Mutating a minibinder against 6-phosphogluconolactonase

The target was 6-phosphogluconolactonase from Pentapetalae, possibly a single domain of the enzyme, and the binder was a 79-residue minibinder. All structures and binding outcomes described here were predicted by a model rather than measured.

Target sequence: MLLGMGPDGHVASLFPTRSHRYEKKRWVTFITDSPKPPPPRITFTFPVINSASEIAMVITGAELAGATKIVLGGGGNPGSVPLPAAEVSAEGELTWFLDKDAASKL

Starting binder sequence: LLSITFRFRRIDEDSDLLAVEQDGVVTIRTMDELVDLIKAQAVLIMNEEMEEEDEEDMKETFEEALESGAQVEVTLPAV

Structure prediction before any mutation:
């Protein structure tokens, strides 16, 4: 499975500031107030995403460097909620593919 | 290529038909066709069949979204 990340560390439409990232039963959920336009969205949930055998995170551009550092570089604060991208796991292999700009703050 | 993005809405209030837009192209689908597309993608990712309760939950989610009256976006990861 190929997966991107937003500048805020969201994956799919599972945003840092929304409760939909905590869905544990439903395969899809409806978001009325997505911070990224358009606001109404349907997304796969973490139960679906994290059941994938292999996940490739494909991250390009300097705008993603800050979130990439937080997820991969240990930039998170103790006791704070991880970014959604930090909660991605694979049943098998999880690989991050970064360009030079996305990796620029590592 | 990283994801499949489309948007959908009812054609009108009395119709069970949906206008589905992807890459500037509009197609007409039933709710069952749209759910079958999302289900097929989920089954490929999870490598397991959807149970009847999970399919019912998915249909309820799509019906709730359509009640908003707005165009709804769906983004699926590429497999």
């Amino acid at each position: 499975m190929l997966l991107g990340m937003g500048p805020d560390g969201h994956v799919a439409s599972l945003f840092p500031t929304r409760s939909h990232r905590y869905e544990k039963k439903r395969w899809v959920t409806f978001i009325t107030d997505s911070p990224k336009p358009p606001p109404p969205r349907i997304t796969f949930t973490f139960p679906v995403i994290n059941s994938a055998s292999e996940i490739a995170m494909v991250i390009t551009g300097a705008e993603l460097a800050g979130a990439t550092k937080i997820v991969l570089g240990g930039g998170g604060n103790p006791g704070s909620v991880p970014l959604p991208a930090a909660e991605v796991s694979a049943e098998g292999e999880l690989t991050w593919f970064l360009d030079k700009d996305a990796a620029s703050k590592l | 290529l990283l994801s499949i993005t489309f948007r959908f809405r009812r054609i009108d209030e009395d119709s069970d038909l949906l206008a589905v837009e992807q890459d500037g192209v509009v197609t007409i689908r039933t709710m069952d066709e749209l759910v079958d597309l999302i289900k097929a993608q989920a089954v490929l990712i999870m490598n397991e069949e959807m149970e009847e309760e999970d399919e019912e939950d998915m249909k309820e989610t799509f019906e709730e979204a359509l009640e908003s009256g707005a165009q709804v976006e769906v983004t699926l990861p590429a497999v």

The starting design lay against the target with two helices and a strand. On its first helix, Ile38, Gln41, Ala42 and Ile45 gathered around target Phe44, while Met46 reached target Trp27, Val48 and Ser51. Its second helix ran along the target from Arg26 to Phe30 and also met target Ile42. The fourth strand formed backbone hydrogen bonds from Glu73 to target Pro40 and Ile42, and just beyond it Ala78 formed another with target Leu2.

1. Val72→His, on the binder's fourth strand, was predicted to be damaging relative to the starting design. Valine had rested against target Pro40, Arg41 and Ile42, whereas histidine met target Phe30 instead. The neighbouring binder Glu73 lost its backbone hydrogen bond to target Pro40 and its salt bridge to target Arg41, suggesting that the larger, more polar ring disturbed the strand's seating.

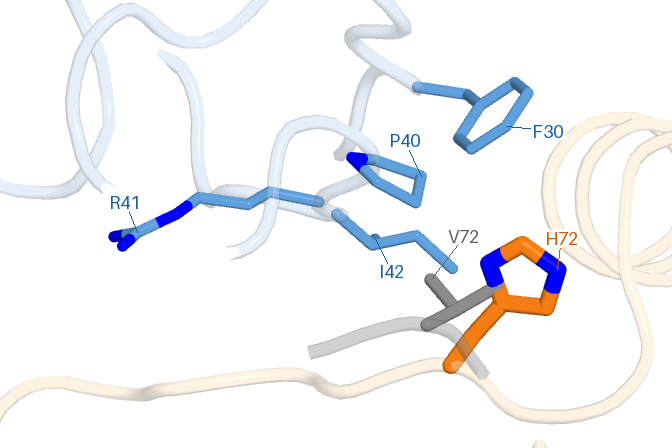
Val72→His is shown with the old side chain in gray, the new one in orange, and target Phe30, Pro40, Arg41 and Ile42 in blue. In every panel, a dashed line is a polar contact in that particular model; a bond that most other predictions lack is treated as absent in the text.

2. Ile45→Gln, on the binder's first helix, was predicted to destabilize the complex severely. Isoleucine had sat among target Met1, Phe44, Val48 and Ala52, and the mutant could not be placed reliably on the target. A polar amide probably suited this hydrophobic patch poorly, since burying it costs hydrogen bonds to water.

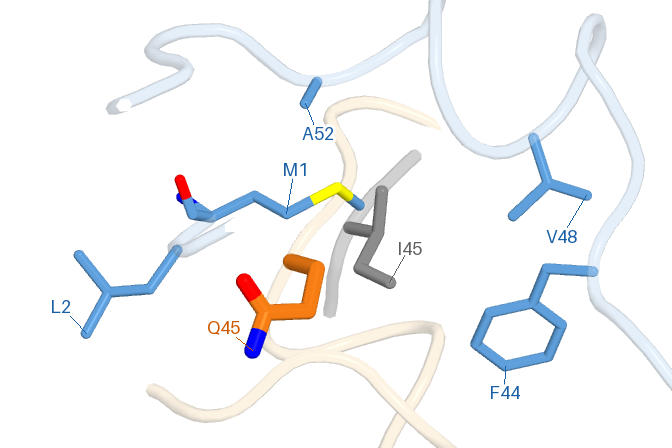
Ile45→Gln is shown with target Met1, Leu2, Phe44, Val48 and Ala52.

3. Thr61→Ser, on the binder's second helix, was inferior by the score. Threonine had hydrogen-bonded to target Arg26 and lain against target Val28, Thr29 and Phe30; serine kept only the Thr29 contact. Both carry a hydroxyl, so threonine's methyl group may have filled space and held that hydroxyl in position.

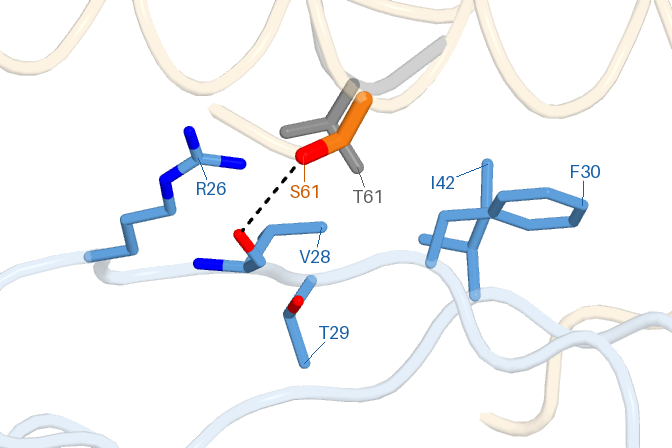
Thr61→Ser appears beside target Arg26, Val28, Thr29 and Phe30.

4. Together, the binder mutations Leu2→Gly, Val72→Ala and Ala78→Val were predicted to be deleterious. Glycine in the N-terminal loop lost target Val58 and only grazed target Leu2, while alanine on the strand kept just a faint touch on target Pro40. Valine in the C-terminal loop lacked the backbone hydrogen bond to target Leu2. Thinner packing was a plausible cause, although no single mutation could be blamed.

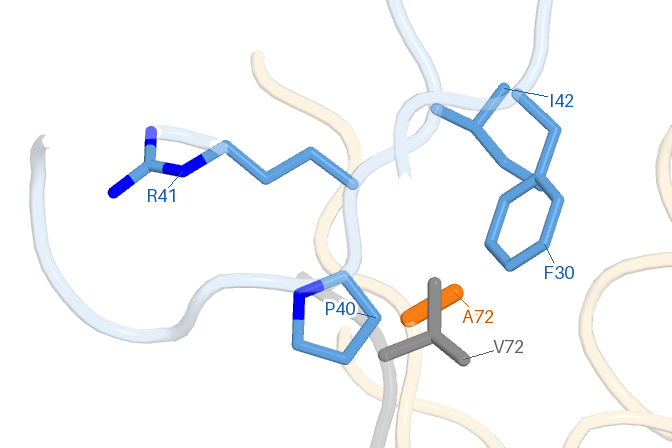
Val72→Ala is drawn with target Phe30, Pro40, Arg41 and Ile42.

5. The mutant combining Phe62→Tyr, Glu64→Leu and Pro77→Gly was far inferior by the score. On the binder's second helix, Phe62 had contacted target Ile42 and Glu64 target Phe30, while Pro77 on the strand had met target Met1 and Phe44. No trustworthy bound arrangement emerged. A buried hydroxyl or a more flexible strand might have contributed, but the effects could not be separated.

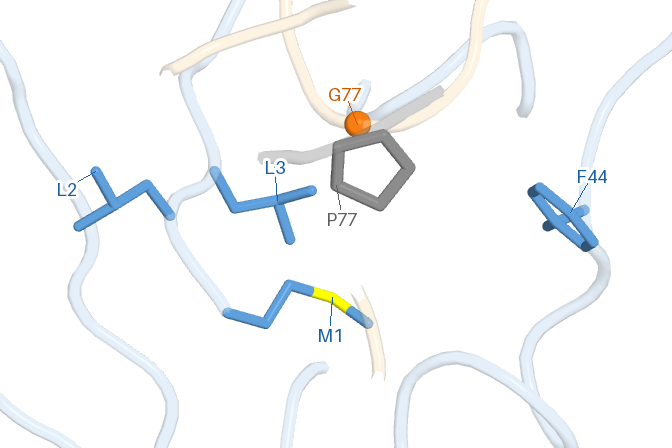
Pro77→Gly is shown near target Met1, Leu2, Leu3 and Phe44.

6. Met46→Lys, on the binder's first helix, was predicted to be neutral. Lysine kept methionine's contacts with target Trp27, Val48 and Ser51, presumably through its long hydrocarbon stem. It also added a hydrogen bond to that serine without evident benefit, and the starting design remained the running best.

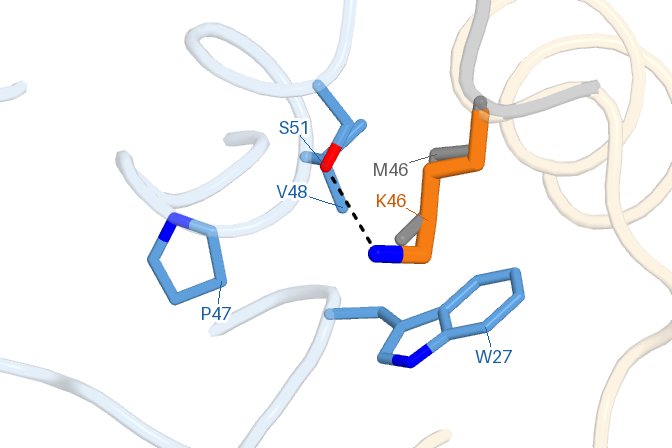
Met46→Lys appears with target Trp27, Pro47, Val48 and Ser51.

7. Thr75→Asp, on the binder's fourth strand, was predicted to be advantageous, and this mutant became the running best. Both the old and the new side chain merely brushed target Ile42, so the contacts did not explain the gain.

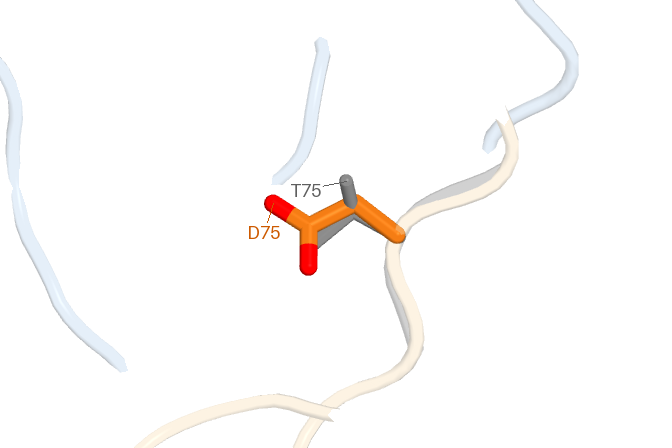
Thr75→Asp is shown with no target residue close enough to draw.

8. Ala78→Leu, in the binder's C-terminal loop, was predicted to stabilize the complex and was carried forward with Asp75. Leucine preserved both the backbone hydrogen bond and the packing with target Leu2, and binder Asp75 now formed a salt bridge with target Arg41. Leucine may have offered more hydrophobic surface. Valine, which branches closer to the backbone, had made poorer contact here, though only alongside other mutations.

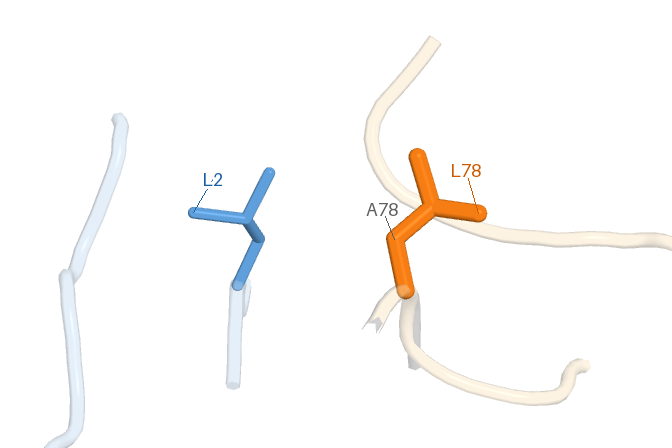
Ala78→Leu is drawn beside target Leu2.

9. Ala65→Arg, on the binder's second helix, was predicted to be strongly deleterious. Alanine had fitted against target Phe30 and Ile42, but arginine retained only Phe30. Farther along the helix, binder Glu53 and Asp57 lost their salt bridges to target Lys25, and binder Asp54 left target Trp27. The long, charged side chain probably lacked room and displaced the helix.

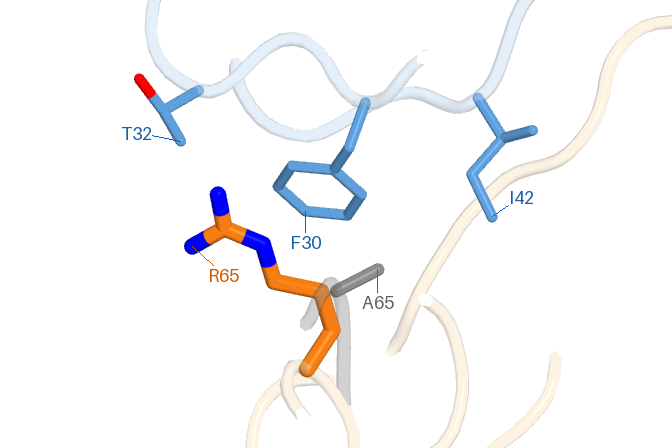
Ala65→Arg is shown with target Phe30, Thr32 and Ile42.

10. Pairing Met58→Val with Val79→Phe gave a mutant that was inferior by the score. On the binder's second helix, valine kept target Val28 but lost methionine's reach to target Trp27. Phenylalanine at the binder's C-terminus made fuller contact with target Met1, while binder Thr61 lost its hydrogen bond to target Arg26. The losses along the helix may have outweighed the gain at the tail, but neither mutation was tested alone.

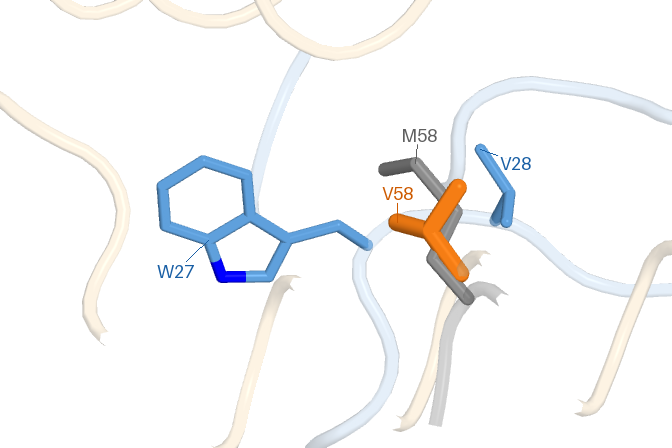
Met58→Val appears beside target Trp27 and Val28.

11. Val74→Glu, on the binder's fourth strand, was predicted to be highly damaging. Valine had only skimmed target Ile42, and glutamate found no lasting partner on the target. Elsewhere, binder Gln41 and Ile45 lost target Phe44, and binder Asp54 lost target Trp27. These distant changes suggested that a charge here upset the binder's own packing or its overall placement.

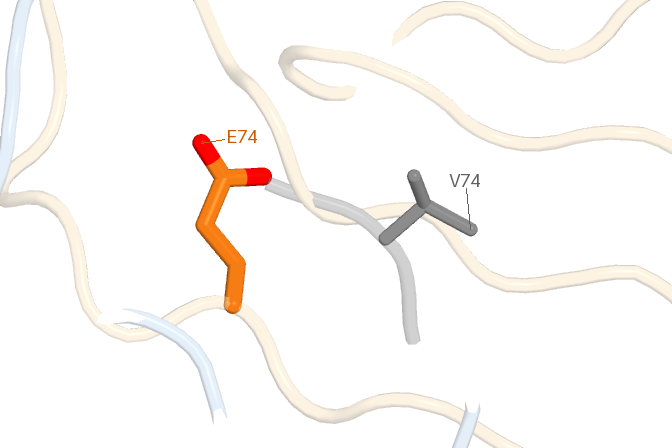
Val74→Glu is shown with the old binder laid onto the new pose and no target residue near enough to draw.

12. The mutant carrying Glu55→Tyr and Glu73→Gln was superior by the score and became the running best. Position 55, on the binder's second helix, had no consistent target contact before or after. On the strand, glutamine gave up the salt bridge to target Arg41 but kept the backbone hydrogen bonds to target Pro40 and Ile42, and binder Ala70 gained contact with that proline. The salt bridge thus seemed dispensable, although the source of the improvement remained unclear.

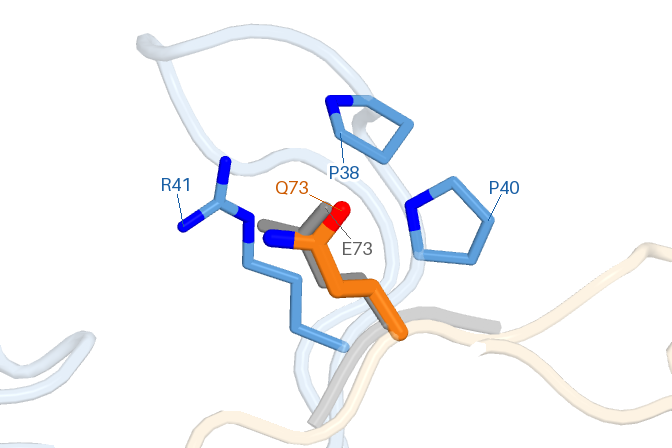
Glu73→Gln is drawn with target Pro38, Pro40 and Arg41.

13. Val74→Ile was predicted to be tolerated, with no gain, and was not kept. The larger side chain settled against target Ile42, but binder Ser68 and Val72 lost target Phe30, and binder Ala70 lost target Pro40. Set beside the glutamate result, this suggested that hydrophobic character mattered more at this strand position than exact size.

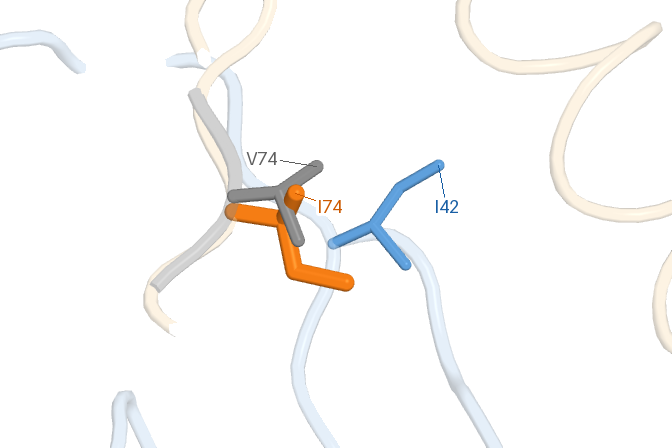
Val74→Ile appears next to target Ile42.

14. Leu44→Ala, on the binder's first helix, was predicted to be neutral, leaving the running best unchanged. Neither residue engaged the target steadily, which probably explained why shortening the side chain mattered so little.

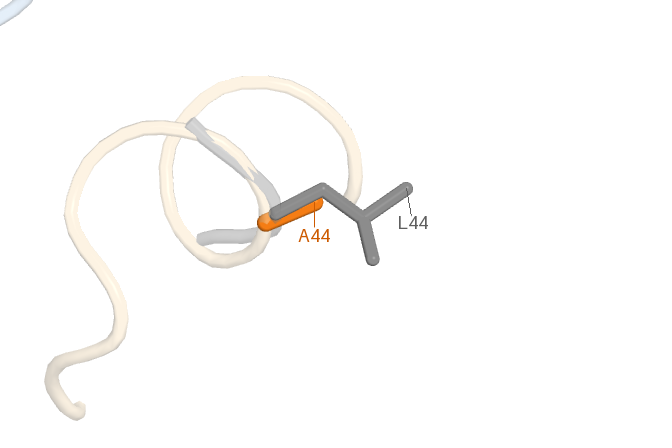
Leu44→Ala is shown without target residues, none being close enough to draw.

15. Glu64→Gln with Val74→Ile came out about level with the running best by the score and was not adopted. Glutamine on the second helix loosened the contact with target Phe30, while isoleucine again met target Ile42. The other losses matched those of Val74→Ile alone, implying that the charge at binder position 64 contributed little.

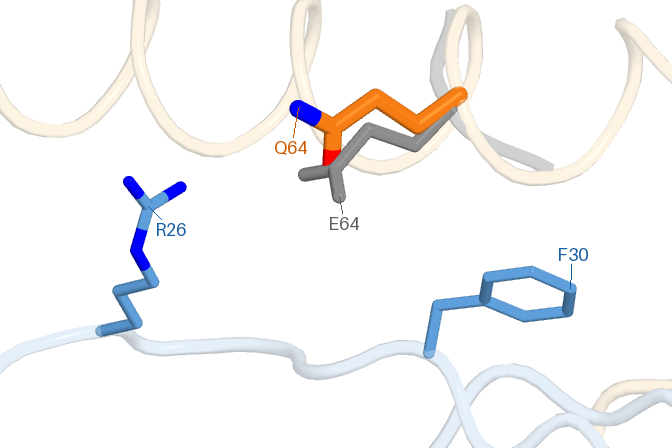
Glu64→Gln is drawn near target Arg26 and Phe30.

16. Leu34→Phe, Gln41→Arg and Ser68→Thr were jointly predicted to be beneficial, and all entered the running best. On the binder's first helix, position 34 still had no steady target contact, and arginine lay against target Phe44 as glutamine had. Threonine on the second helix likewise kept target Phe30. Binder Val74 gained packing with target Ile42, while binder Val72 lost target Phe30 and Ile42 and binder Ala70 lost target Pro40. This reshuffling neither explained the gain nor singled out a mutation.

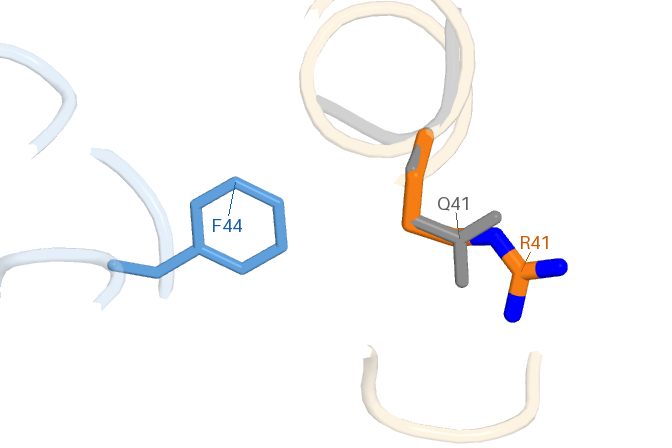
Gln41→Arg is shown beside target Phe44.

17. Asp57→Asn, on the binder's second helix, was predicted to be neutral and was not carried forward. The salt bridge to target Lys25 gave way to a glancing contact with target Arg26. Exposed ion pairs often contribute little, and binder Glu53 may have sufficed as a partner for the lysine.

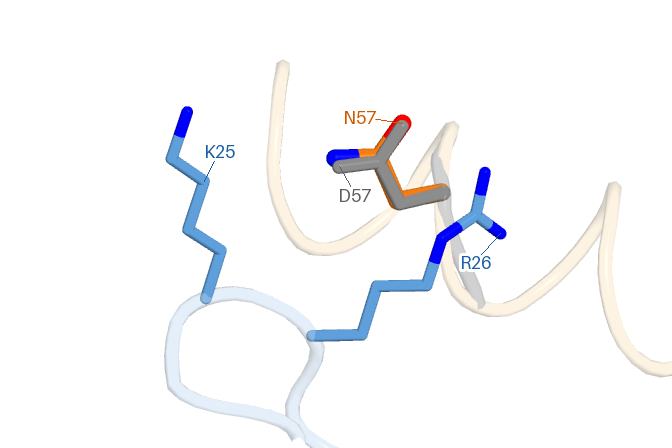
Asp57→Asn appears with target Lys25 and Arg26.

18. The combination of Glu53→Gln, Met58→Lys and Ala70→Asn was predicted to destabilize the complex greatly. On the binder's second helix, glutamine lost the salt bridge to target Lys25, and lysine scarcely reached target Trp27 and Val28, where methionine had packed. Asparagine in the loop lost a light touch on target Pro40. Salt bridges from binder Asp57 and Glu60 to target Lys25 and Arg26, respectively, also disappeared. A less acidic, less hydrophobic helix probably matched this surface poorly, though each mutation's share was unknown.

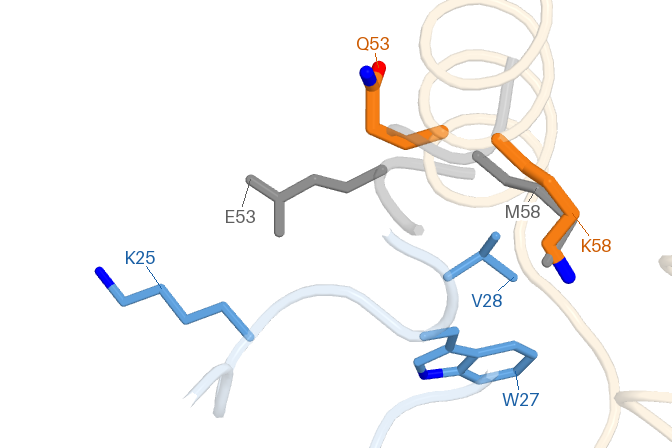
Met58→Lys and Glu53→Gln are shown with target Lys25, Trp27 and Val28.

The overall best design was mutant 16, which carried Leu34→Phe, Gln41→Arg, Glu55→Tyr, Ser68→Thr, Glu73→Gln, Thr75→Asp and Ala78→Leu. It was far superior to the starting design by the score, and its interface was predicted with confidence.

Final binder sequence: LLSITFRFRRIDEDSDLLAVEQDGVVTIRTMDEFVDLIKARAVLIMNEEMEEEDYEDMKETFEEALETGAQVQVDLPLV

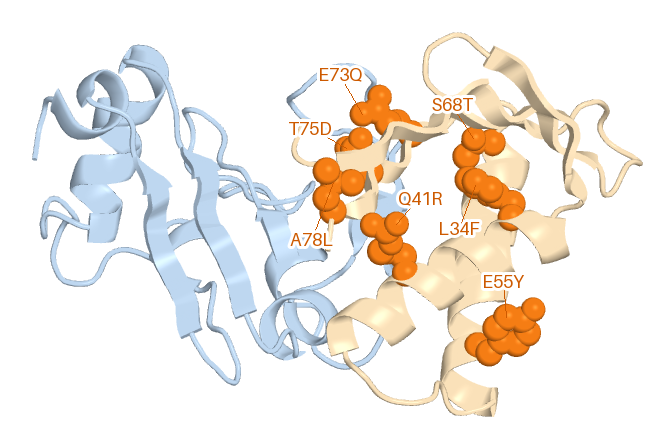
The whole final complex is shown with the target in pale blue, the binder in pale orange and the side chains that differ from the start as orange spheres.

For this target, the predictions favored a binder that covered the hydrophobic surface around target Trp27, Phe30, Ile42 and Phe44 and made backbone hydrogen bonds to target Pro40, Ile42 and Leu2. On the binder, single mutations supported hydrophobic Ile45, branched Thr61, small Ala65, compact Val72, and valine or isoleucine at position 74. Leucine was preferred to alanine at position 78, and aspartate to threonine at 75, within reach of target Arg41. Combined mutations gave weaker support for keeping binder Leu2, Met58, Phe62 and Pro77, along with some acidic residues facing target Lys25 and Arg26.

Binder positions 44, 46, 57 and 64 each accepted a substitution with little predicted effect. The predictions disfavored a polar side chain at 45, a charge at 74, bulky polar replacements at 65 or 72, and the loss of the methyl group at 61. Overall, they favored preserving close hydrophobic fit over adding or keeping any one salt bridge.